Mutations at the interface of a minibinder with a ferric uptake regulation protein

The target is the ferric uptake regulation protein of an Omnitrophica bacterium.

Target sequence: MDPKDIFRQFCKNNDMRYTPERGLIIDEIYRTHDHFDVDQLFLRIRNRFPKIKLSRASIYRTMPLLINAGLLREALTQDNRICYEHTLGHSHHDHLKCLKCGSIFEFYSETIDEEQEALCKKRKFMITSHMHVIYGYCYKCK

Starting minibinder: MPEYEKYFDAAMRVGEDPKPDPKKALALYELYKAAYKREGSEMARLVYLDLRDALIEHGIIPPSAQ

The two are predicted to dock like this:
């Protein structure tokens, strides 16, 4: 399904306005399969659409909406900036991080996801997203 | 609520305004610059950079030296 159609339905269900600017943000996010922060996304959009006045702050405010719509998730944080990745078209994944070389490896476990949901349900906590990182040493660094 | 968050909508309008009030725009710029320096907030940083770009575009402040 087209990510913009998913977001249009999310907006309708939440009595929110779907704006052309948010469509541009979604298109740029889904053009590639990489991690990005707000600064990188801002520059990509400005370079492709130099006549459009789209602020960094507007992009930043859109990120939680896309997360709540299931179109985006937070990735491993670098320094003080939040990184993101889109969810449509690839598996949900968590991360292993090597403390020596900094390599990041992806993993997925349905069992871990089920346990996280069960714990949140017990506490009547409404989950919207998670970030799971295991720190250690890769096969080259152990 | 942090004091600078009350002014978020006003700060956003500076970037959209073809002729922003220089005095008001400068006050917002300094507010968010100080908030970023004080707290390190990602939102304050992004708004500060948006305001800086707008003020430079309208000739209210000079381009920063690198």
């Amino acid at each position: 399904m087209d990510p913009k159609d998913i977001f249009r339905q999310f907006c309708k269900n939440n009595d929110m306005r779907y704006t052309p600017e948010r469509g541009l943000i979604i298109d740029e996010i889904y053009r590639t399969h990489d991690h990005f922060d707000v600064d990188q996304l801002f520059l990509r959009i400005r370079n492709r659409f130099p006549k459009i006045k789209l602020s960094r702050a507007s992009i930043y405010r859109t990120m939680p909406l896309l997360i709540n719509a299931g179109l985006l998730r937070e990735a491993l944080t670098q320094d003080n900036r939040i990184c993101y990745e889109h969810t449509l078209g690839h598996s949900h994944h968590d991360h292993l991080k090597c403390l020596k070389c900094g390599s990041i490896f992806e993993f997925y476990s349905e069992t871990i996801d089920e346990e996280q949901e069960a714990l949140c349900k017990k506490r009547k906590f409404m989950i919207t997203s998670h970030m799971h990182v295991i720190y250690g040493y890769c096969y080259k660094c152990k | 609520m942090p004091e600078y968050e009350k002014y978020f909508d006003a700060a956003m309008r500076v970037g959209e305004d073809p002729k922003p009030d220089p005095k008001k725009a400068l006050a917002l710029y300094e507010l968010y610059k100080a908030a970023y320096k004080r707290e390190g907030s990602e939102m304050a940083r992004l708004v500060y950079l948006d305001l800086r770009d707008a003020l430079i575009e309208h000739g209210i402040i000079p381009p920063s030296a690198q």

All structures here are computed, and every gain, loss or retention of binding is a prediction rather than a measurement.

The first variant carries the binder mutation M43→F, and it is predicted to bind about as tightly as its parent, the starting design. M43, in the binder's third helix, lies against Y60 on a target helix. Phenylalanine keeps this contact, while M12 in the binder's first helix loses its packing against target S58. An aromatic ring seems an adequate partner for the tyrosine, with no net advantage over methionine. The parent is retained.

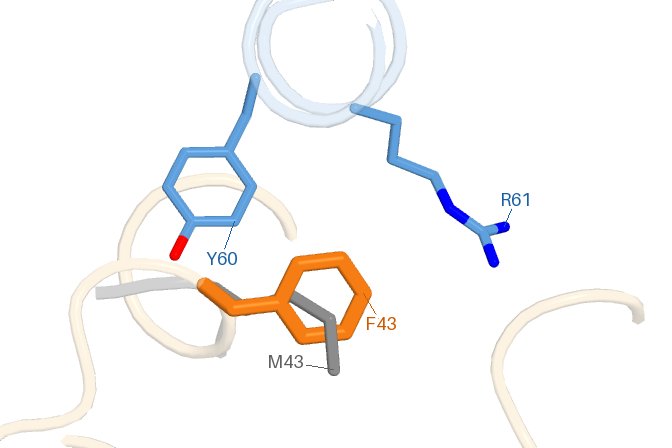
M43→F beside target Y60 and R61, with the old side chain in gray, the new one in orange and target residues in blue. The close-ups each come from a single predicted structure, whose polar contacts are dashed; a bond that most other predictions lack is treated as absent in the text.

One would expect the variant combining V47→L and D53→Q to bind far more weakly than the parent. Both positions are in the third helix, where V47 only grazes target A57 and D53 forms a salt bridge with target R56. The variant has no reliable docked structure. Glutamine cannot supply the charge for that bridge, which is a plausible cause, but the larger leucine may also contribute. Neither mutation is kept.

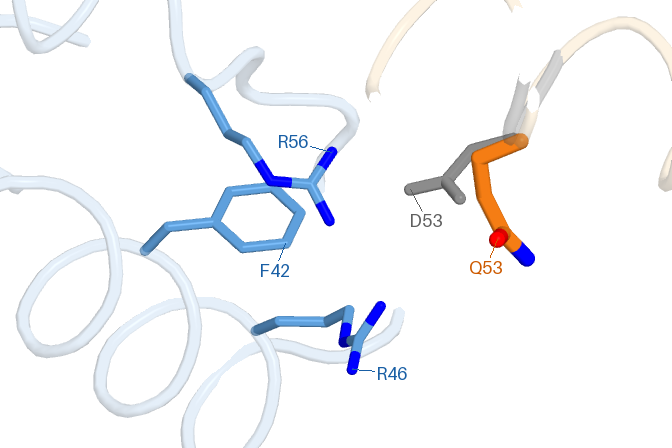
D53→Q near target F42, R46 and R56, with the variant superimposed on the parent's pose.

Predicted affinity following D50→L turns out much lower. From the third helix, D50 packs against target S55 and R56, forms a salt bridge with R56, and hydrogen-bonds to the backbone of R56 and A57. These residues lie where a target loop enters a helix, a place where exposed backbone NH groups commonly welcome a carboxylate. Leucine offers neither charge nor hydrogen bonds, which probably explains why no convincing complex emerges. D50 stays.

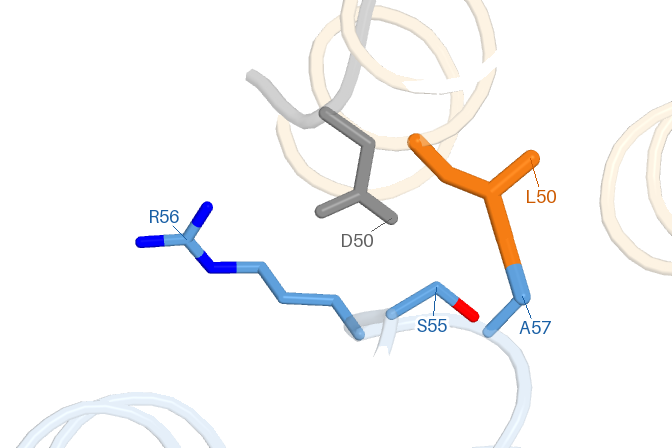
D50→L with target S55, R56 and A57.

Here D50→W is examined, and modelled binding is greatly diminished. The bound arrangement is again uncertain. Tryptophan has much more surface to offer than aspartate, but it cannot pair with the charge of target R56 or accept the backbone hydrogen bonds, and its bulk may be hard to accommodate. The mutation is discarded.

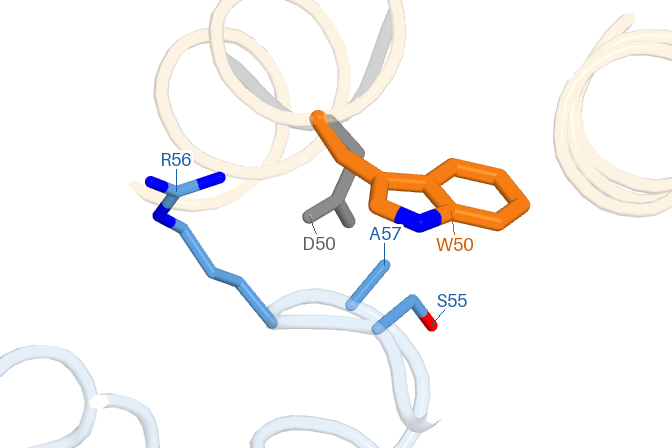
D50→W superimposed on the parent's pose, next to target S55, R56 and A57.

With M43→Y, the binder is computed to bind more weakly than the parent. Tyrosine still packs against target Y60, and binder M12 loses its contact with target S58, just as with phenylalanine. The contacts therefore do not explain why tyrosine fares worse. Its added hydroxyl may be costly to bury without a partner. Methionine remains.

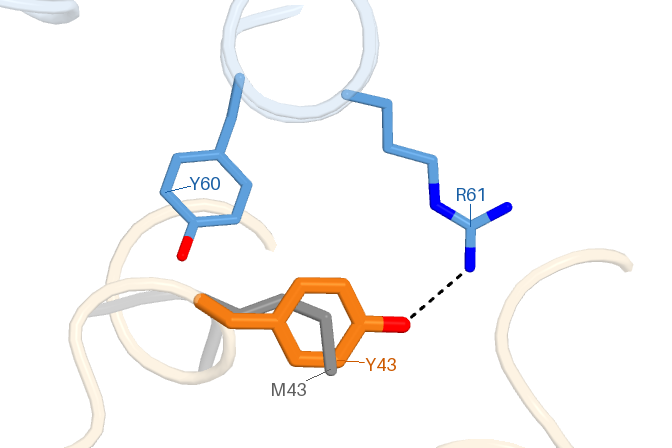
M43→Y beside target Y60 and R61.

The next mutation is D50→S, and the result is predicted to be a far looser binder than the parent, with no dependable pose. Serine is small and polar, so excess bulk cannot account for all the losses at this position. It is also shorter than aspartate and uncharged, and presumably cannot engage the target backbone and the R56 side chain together. The parent is unchanged.

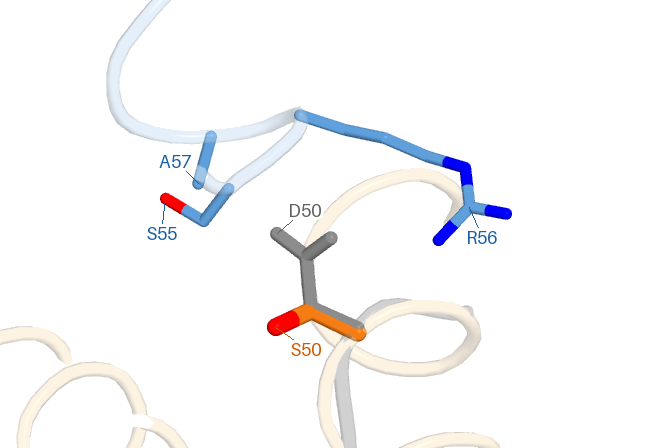
D50→S near target S55, R56 and A57, overlaid on the parent's pose.

The variant with E42→R and D50→E is expected to bind much more weakly. In the parent, E42 of the third helix packs against target Y60 and R81 and lies close to the like-charged target D39. Arginine there might pair with D39, but could be repelled by R81. Glutamate at binder position 50 preserves the charge while extending the carboxylate by one carbon, perhaps too far for the backbone hydrogen bonds. No clear binding mode is found, and the two effects cannot be separated. Both mutations are dropped.

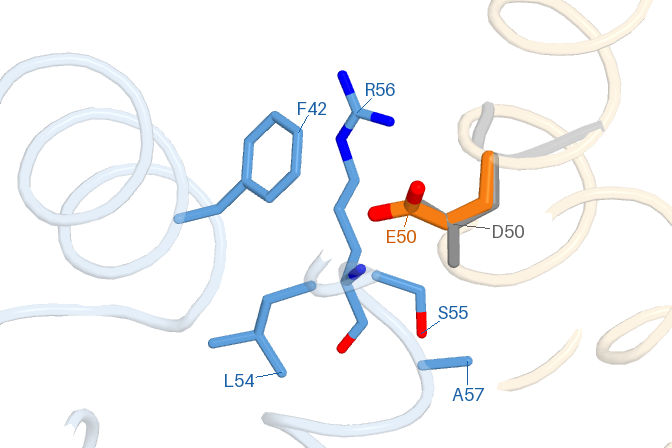
D50→E with target F42, L54, S55, R56 and A57, the variant being placed on the parent's pose.

After R45→W together with D50→W, computed affinity is far lower, and the binder finds no well-defined position. R45, in the third helix, forms a salt bridge with target D39 while sitting near the positive target R81. Tryptophan removes both the attraction and the possible repulsion. Since D50→W alone already causes a large predicted loss, this variant says little about position 45, and it is set aside.

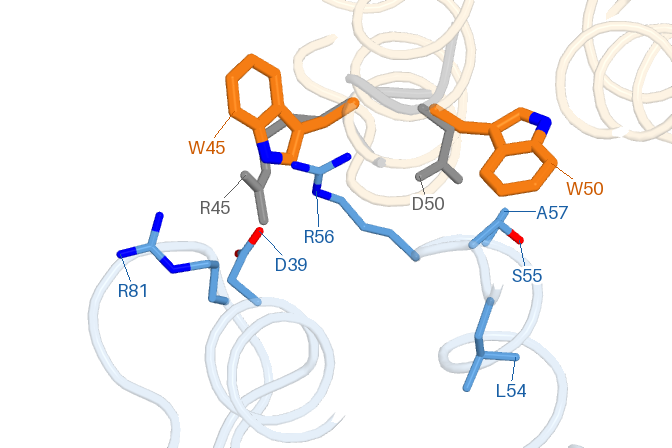
D50→W and R45→W on the parent's pose, among target D39, L54, S55, R56, A57 and R81.

Here the mutation is G15→I, and predicted binding is enhanced. G15, in the first helix, makes only fleeting contact with K53 in a target loop. With isoleucine in its place, the binder's backbone at this position hydrogen-bonds to that lysine. Because the bond does not involve the new side chain, the benefit may be indirect: glycine is flexible and poorly suited to helices, and replacing it could steady this segment. This variant becomes the parent.

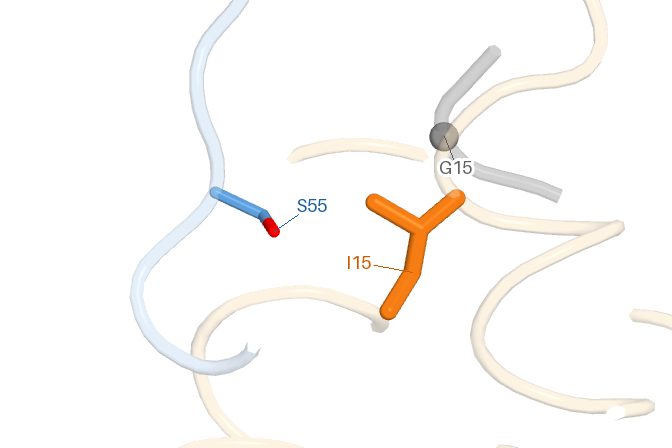
G15→I near target S55.

On evaluation, L46→H is predicted to bind far more weakly than the new parent. L46 projects from the third helix to pack against target V38, R56 and Y60. Histidine touches the same three residues, so the identity of the neighbors does not explain the loss. A flat, polar ring probably fits less well than leucine among a valine, a tyrosine ring and the hydrocarbon stem of an arginine. Leucine is kept.

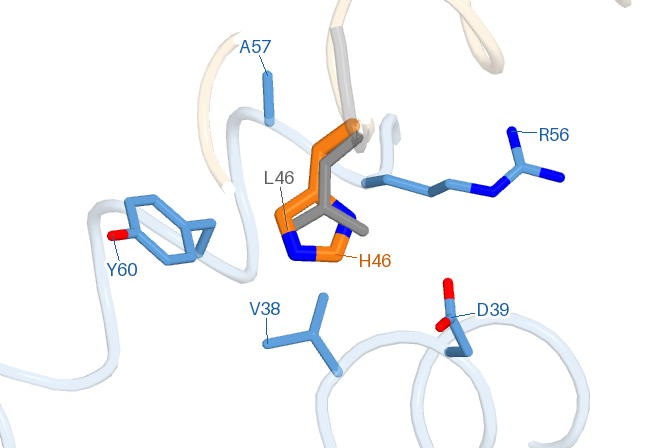
L46→H among target V38, D39, R56, A57 and Y60.

The pair D9→E and L46→D is evaluated next, and it gives a much looser modelled binder that cannot be docked with confidence. D9, in the first helix, forms a salt bridge with target R61 in the parent, and glutamate retains the necessary charge. Aspartate at position 46 is the more drastic change, putting a charge where leucine packs against target V38 and Y60. It is the likelier cause, in line with the histidine result, although the pair does not isolate it. Neither is adopted.

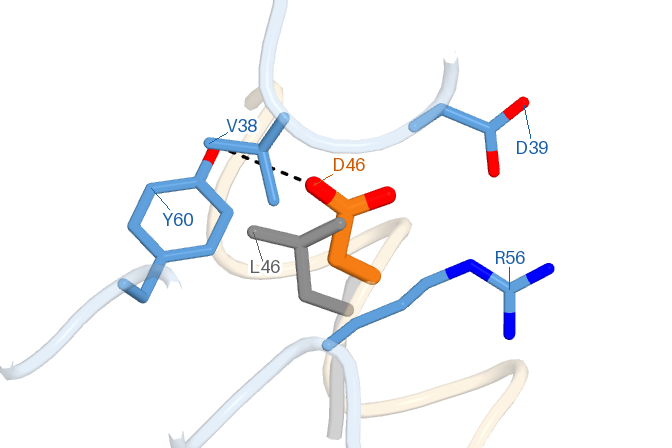
L46→D overlaid on the parent's pose, with target V38, D39, R56 and Y60.

One would expect the L49→E variant to bind more weakly than the parent. L49, in the third helix, packs against target R56 and hydrogen-bonds to it through the binder's backbone. Glutamate keeps the packing and gains a salt bridge with R56, but loses the backbone bond and brings a negative charge close to target D39. The new ion pair apparently fails to repay these costs, and L49 stays.

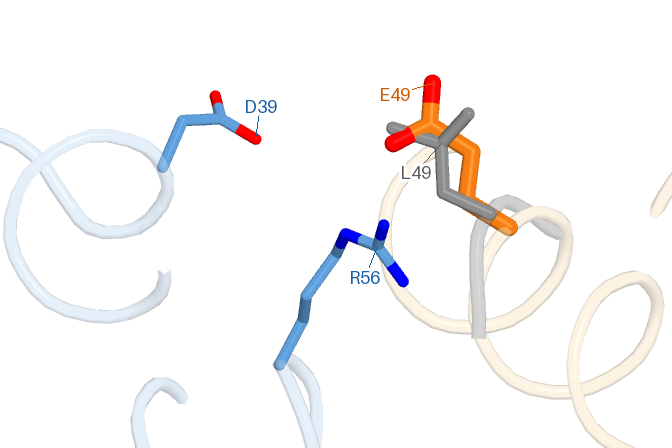
L49→E with target D39 and R56.

Affinity following D53→N is predicted to be much lower. Asparagine has nearly the shape of aspartate but lacks its charge. The salt bridge with target R56 disappears, and the binder adopts a different pose in which N53 rests against target R81. Together with the earlier glutamine variant, this suggests that a negative charge here helps fix the binder's orientation. The mutation is not carried forward.

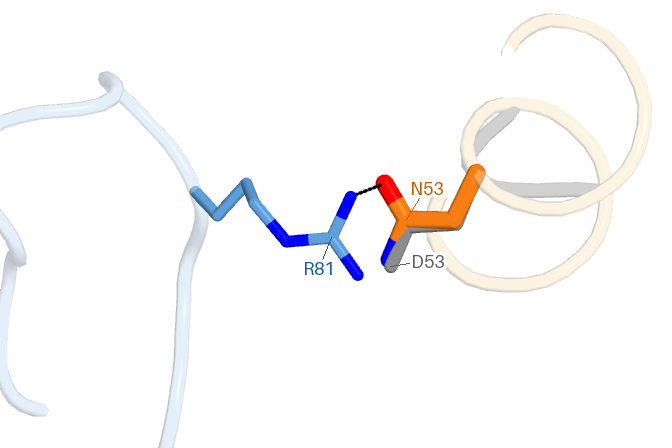
D53→N near target R81, with the parent binder superimposed on the variant's pose.

Here E16→I is examined, and it sharply diminishes computed binding. E16, in the first helix, only brushes target K53, yet the variant has no trustworthy bound structure. So light a contact does not explain so large an effect. Glutamate may provide a longer-range attraction to the lysine or support the binder's own helix. It is retained.

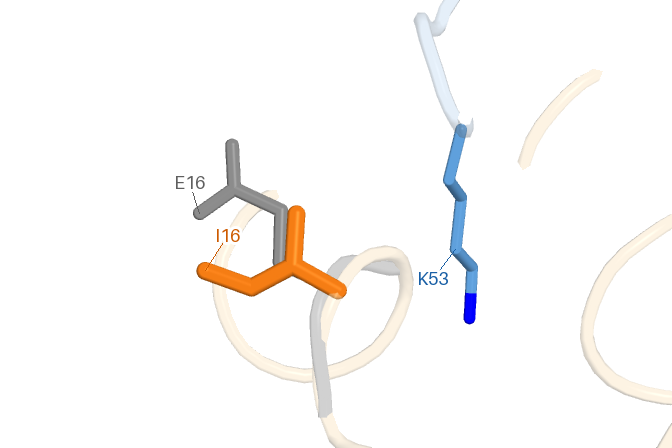
E16→I near target K53, shown on the parent's pose.

With D53→E, the binder is predicted to bind more strongly than the parent. Glutamate keeps the salt bridge with target R56 and adds another with target R46, presumably because the longer side chain reaches both arginines. Further along the same helix, binder E42 now packs against target I82, hydrogen-bonds to its backbone and is no longer close to target D39. The gain may reflect both changes. This variant, carrying I15 and E53, becomes the parent.

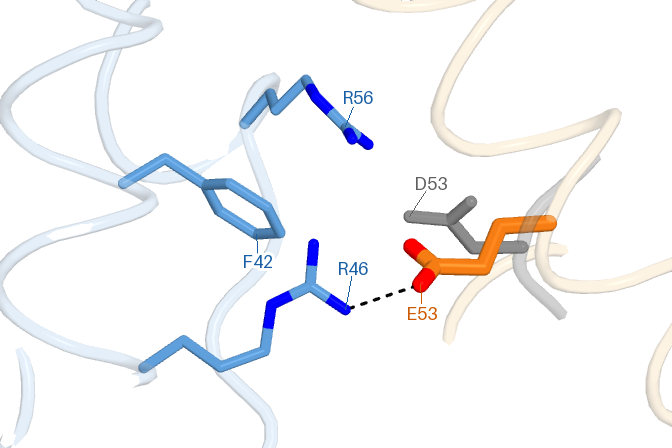
D53→E with target F42, R46 and R56.

It is E42→K that is evaluated next, and the product is predicted to be a far looser binder. In this parent, E42 packs against R81 and I82 in a target loop and hydrogen-bonds to the I82 backbone. Lysine loses the bond and only skims the two residues. Its amine cannot accept a hydrogen bond as the carboxylate can, and its positive charge is probably unwelcome beside R81. Glutamate remains.

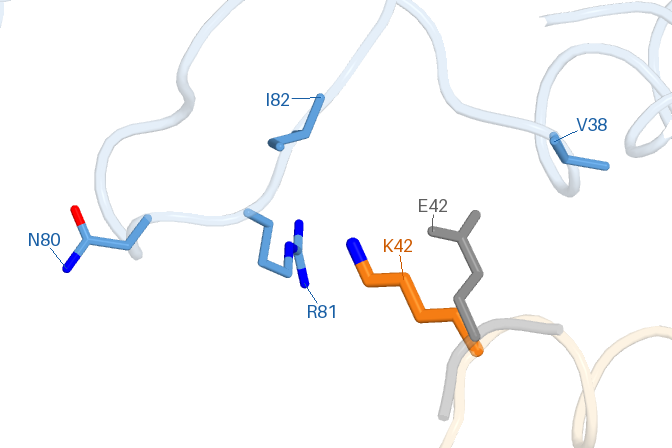
E42→K near target V38, N80, R81 and I82.

The variant combining E42→I and L49→F is expected to bind much more weakly, and its placement on the target is unresolved. Isoleucine cannot reproduce the side-chain hydrogen bond from E42 to the backbone of target I82, while phenylalanine puts a larger ring where L49 packs against target R56. Loss of the carboxylate would fit the lysine result, but either mutation could contribute. The parent stands.

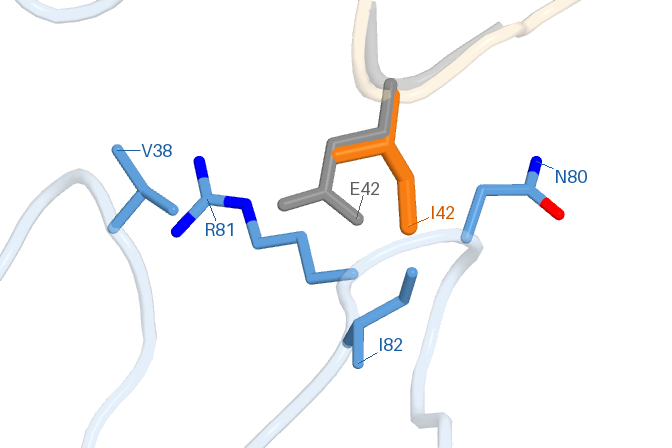
E42→I laid over the parent's pose, with target V38, N80, R81 and I82.

Modelled affinity following M12→L with K19→S turns out higher. M12, in the first helix, packs against target A57 and S58, whereas leucine only lightly touches S55, A57, S58 and R61. Position 19 lies in a binder loop and has no persistent target contact as either lysine or serine. Binder E42 also loses its packing against target R81. These contacts do not explain the improvement, and neither mutation can be credited alone. Both pass into the new parent.

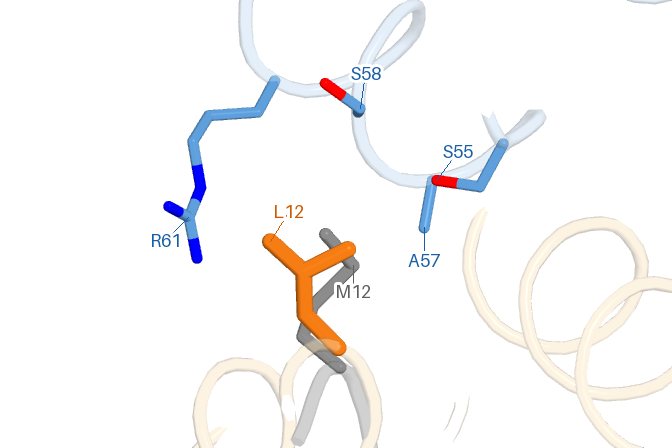
M12→L with target S55, A57, S58 and R61.

Here R45→E is examined, and predicted binding is greatly diminished. Reversing the charge exchanges a salt bridge with target D39 for one with target R81, and binder E42 resumes packing against R81. Although this removes the like-charge encounter between the two arginines, the pairing with D39 appears to be worth considerably more. R45 is kept.

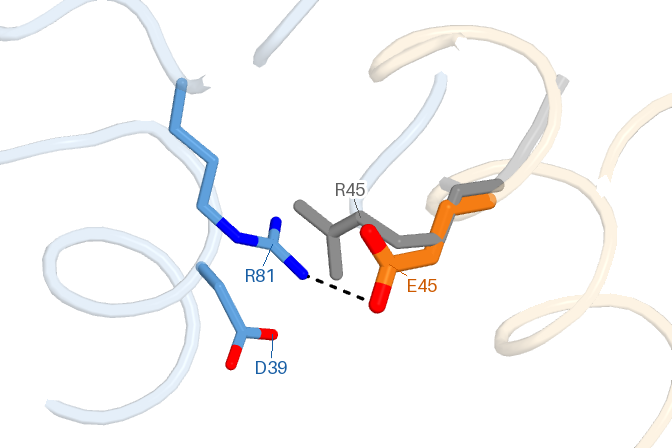
R45→E with target D39 and R81.

The best design overall carries M12→L, G15→I, K19→S and D53→E. It has a confidently modelled interface and is predicted to bind far more strongly than the starting design.

Final minibinder: MPEYEKYFDAALRVIEDPSPDPKKALALYELYKAAYKREGSEMARLVYLDLREALIEHGIIPPSAQ

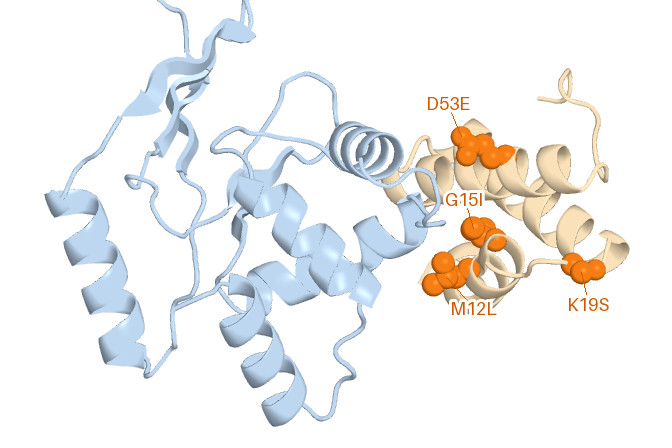
The final complex, with the target in pale blue, the binder in pale orange and the side chains that differ from the start as orange spheres.

For this target, the predictions favor a binder whose third helix combines well-placed charges with nonpolar packing. Aspartate at binder position 50 engages target R56 and the backbone of R56 and A57, and glutamate at 53 bridges target R46 and R56. Glutamate at 42 hydrogen-bonds to the backbone of target I82, and arginine at 45 pairs with target D39. Among these charges, leucine at 46 packs against target V38, R56 and Y60, leucine at 49 against R56, and methionine at 43 against Y60, where phenylalanine does about as well. Binder F8 against target A57 and R61, and binder E57 paired with target K53, complete the interface but were not varied. Away from the main contacts, the predictions favor isoleucine over glycine at 15, glutamate at 16, and L12 together with S19.

They disfavor replacing D50, neutralizing position 53, reversing the charge at 42 or 45, putting a polar side chain at 46, and using tyrosine at 43. They also caution against adding a salt bridge without regard to its surroundings: glutamate at 45 or 49 gains one, yet lowers predicted affinity, in each case at a position near target D39.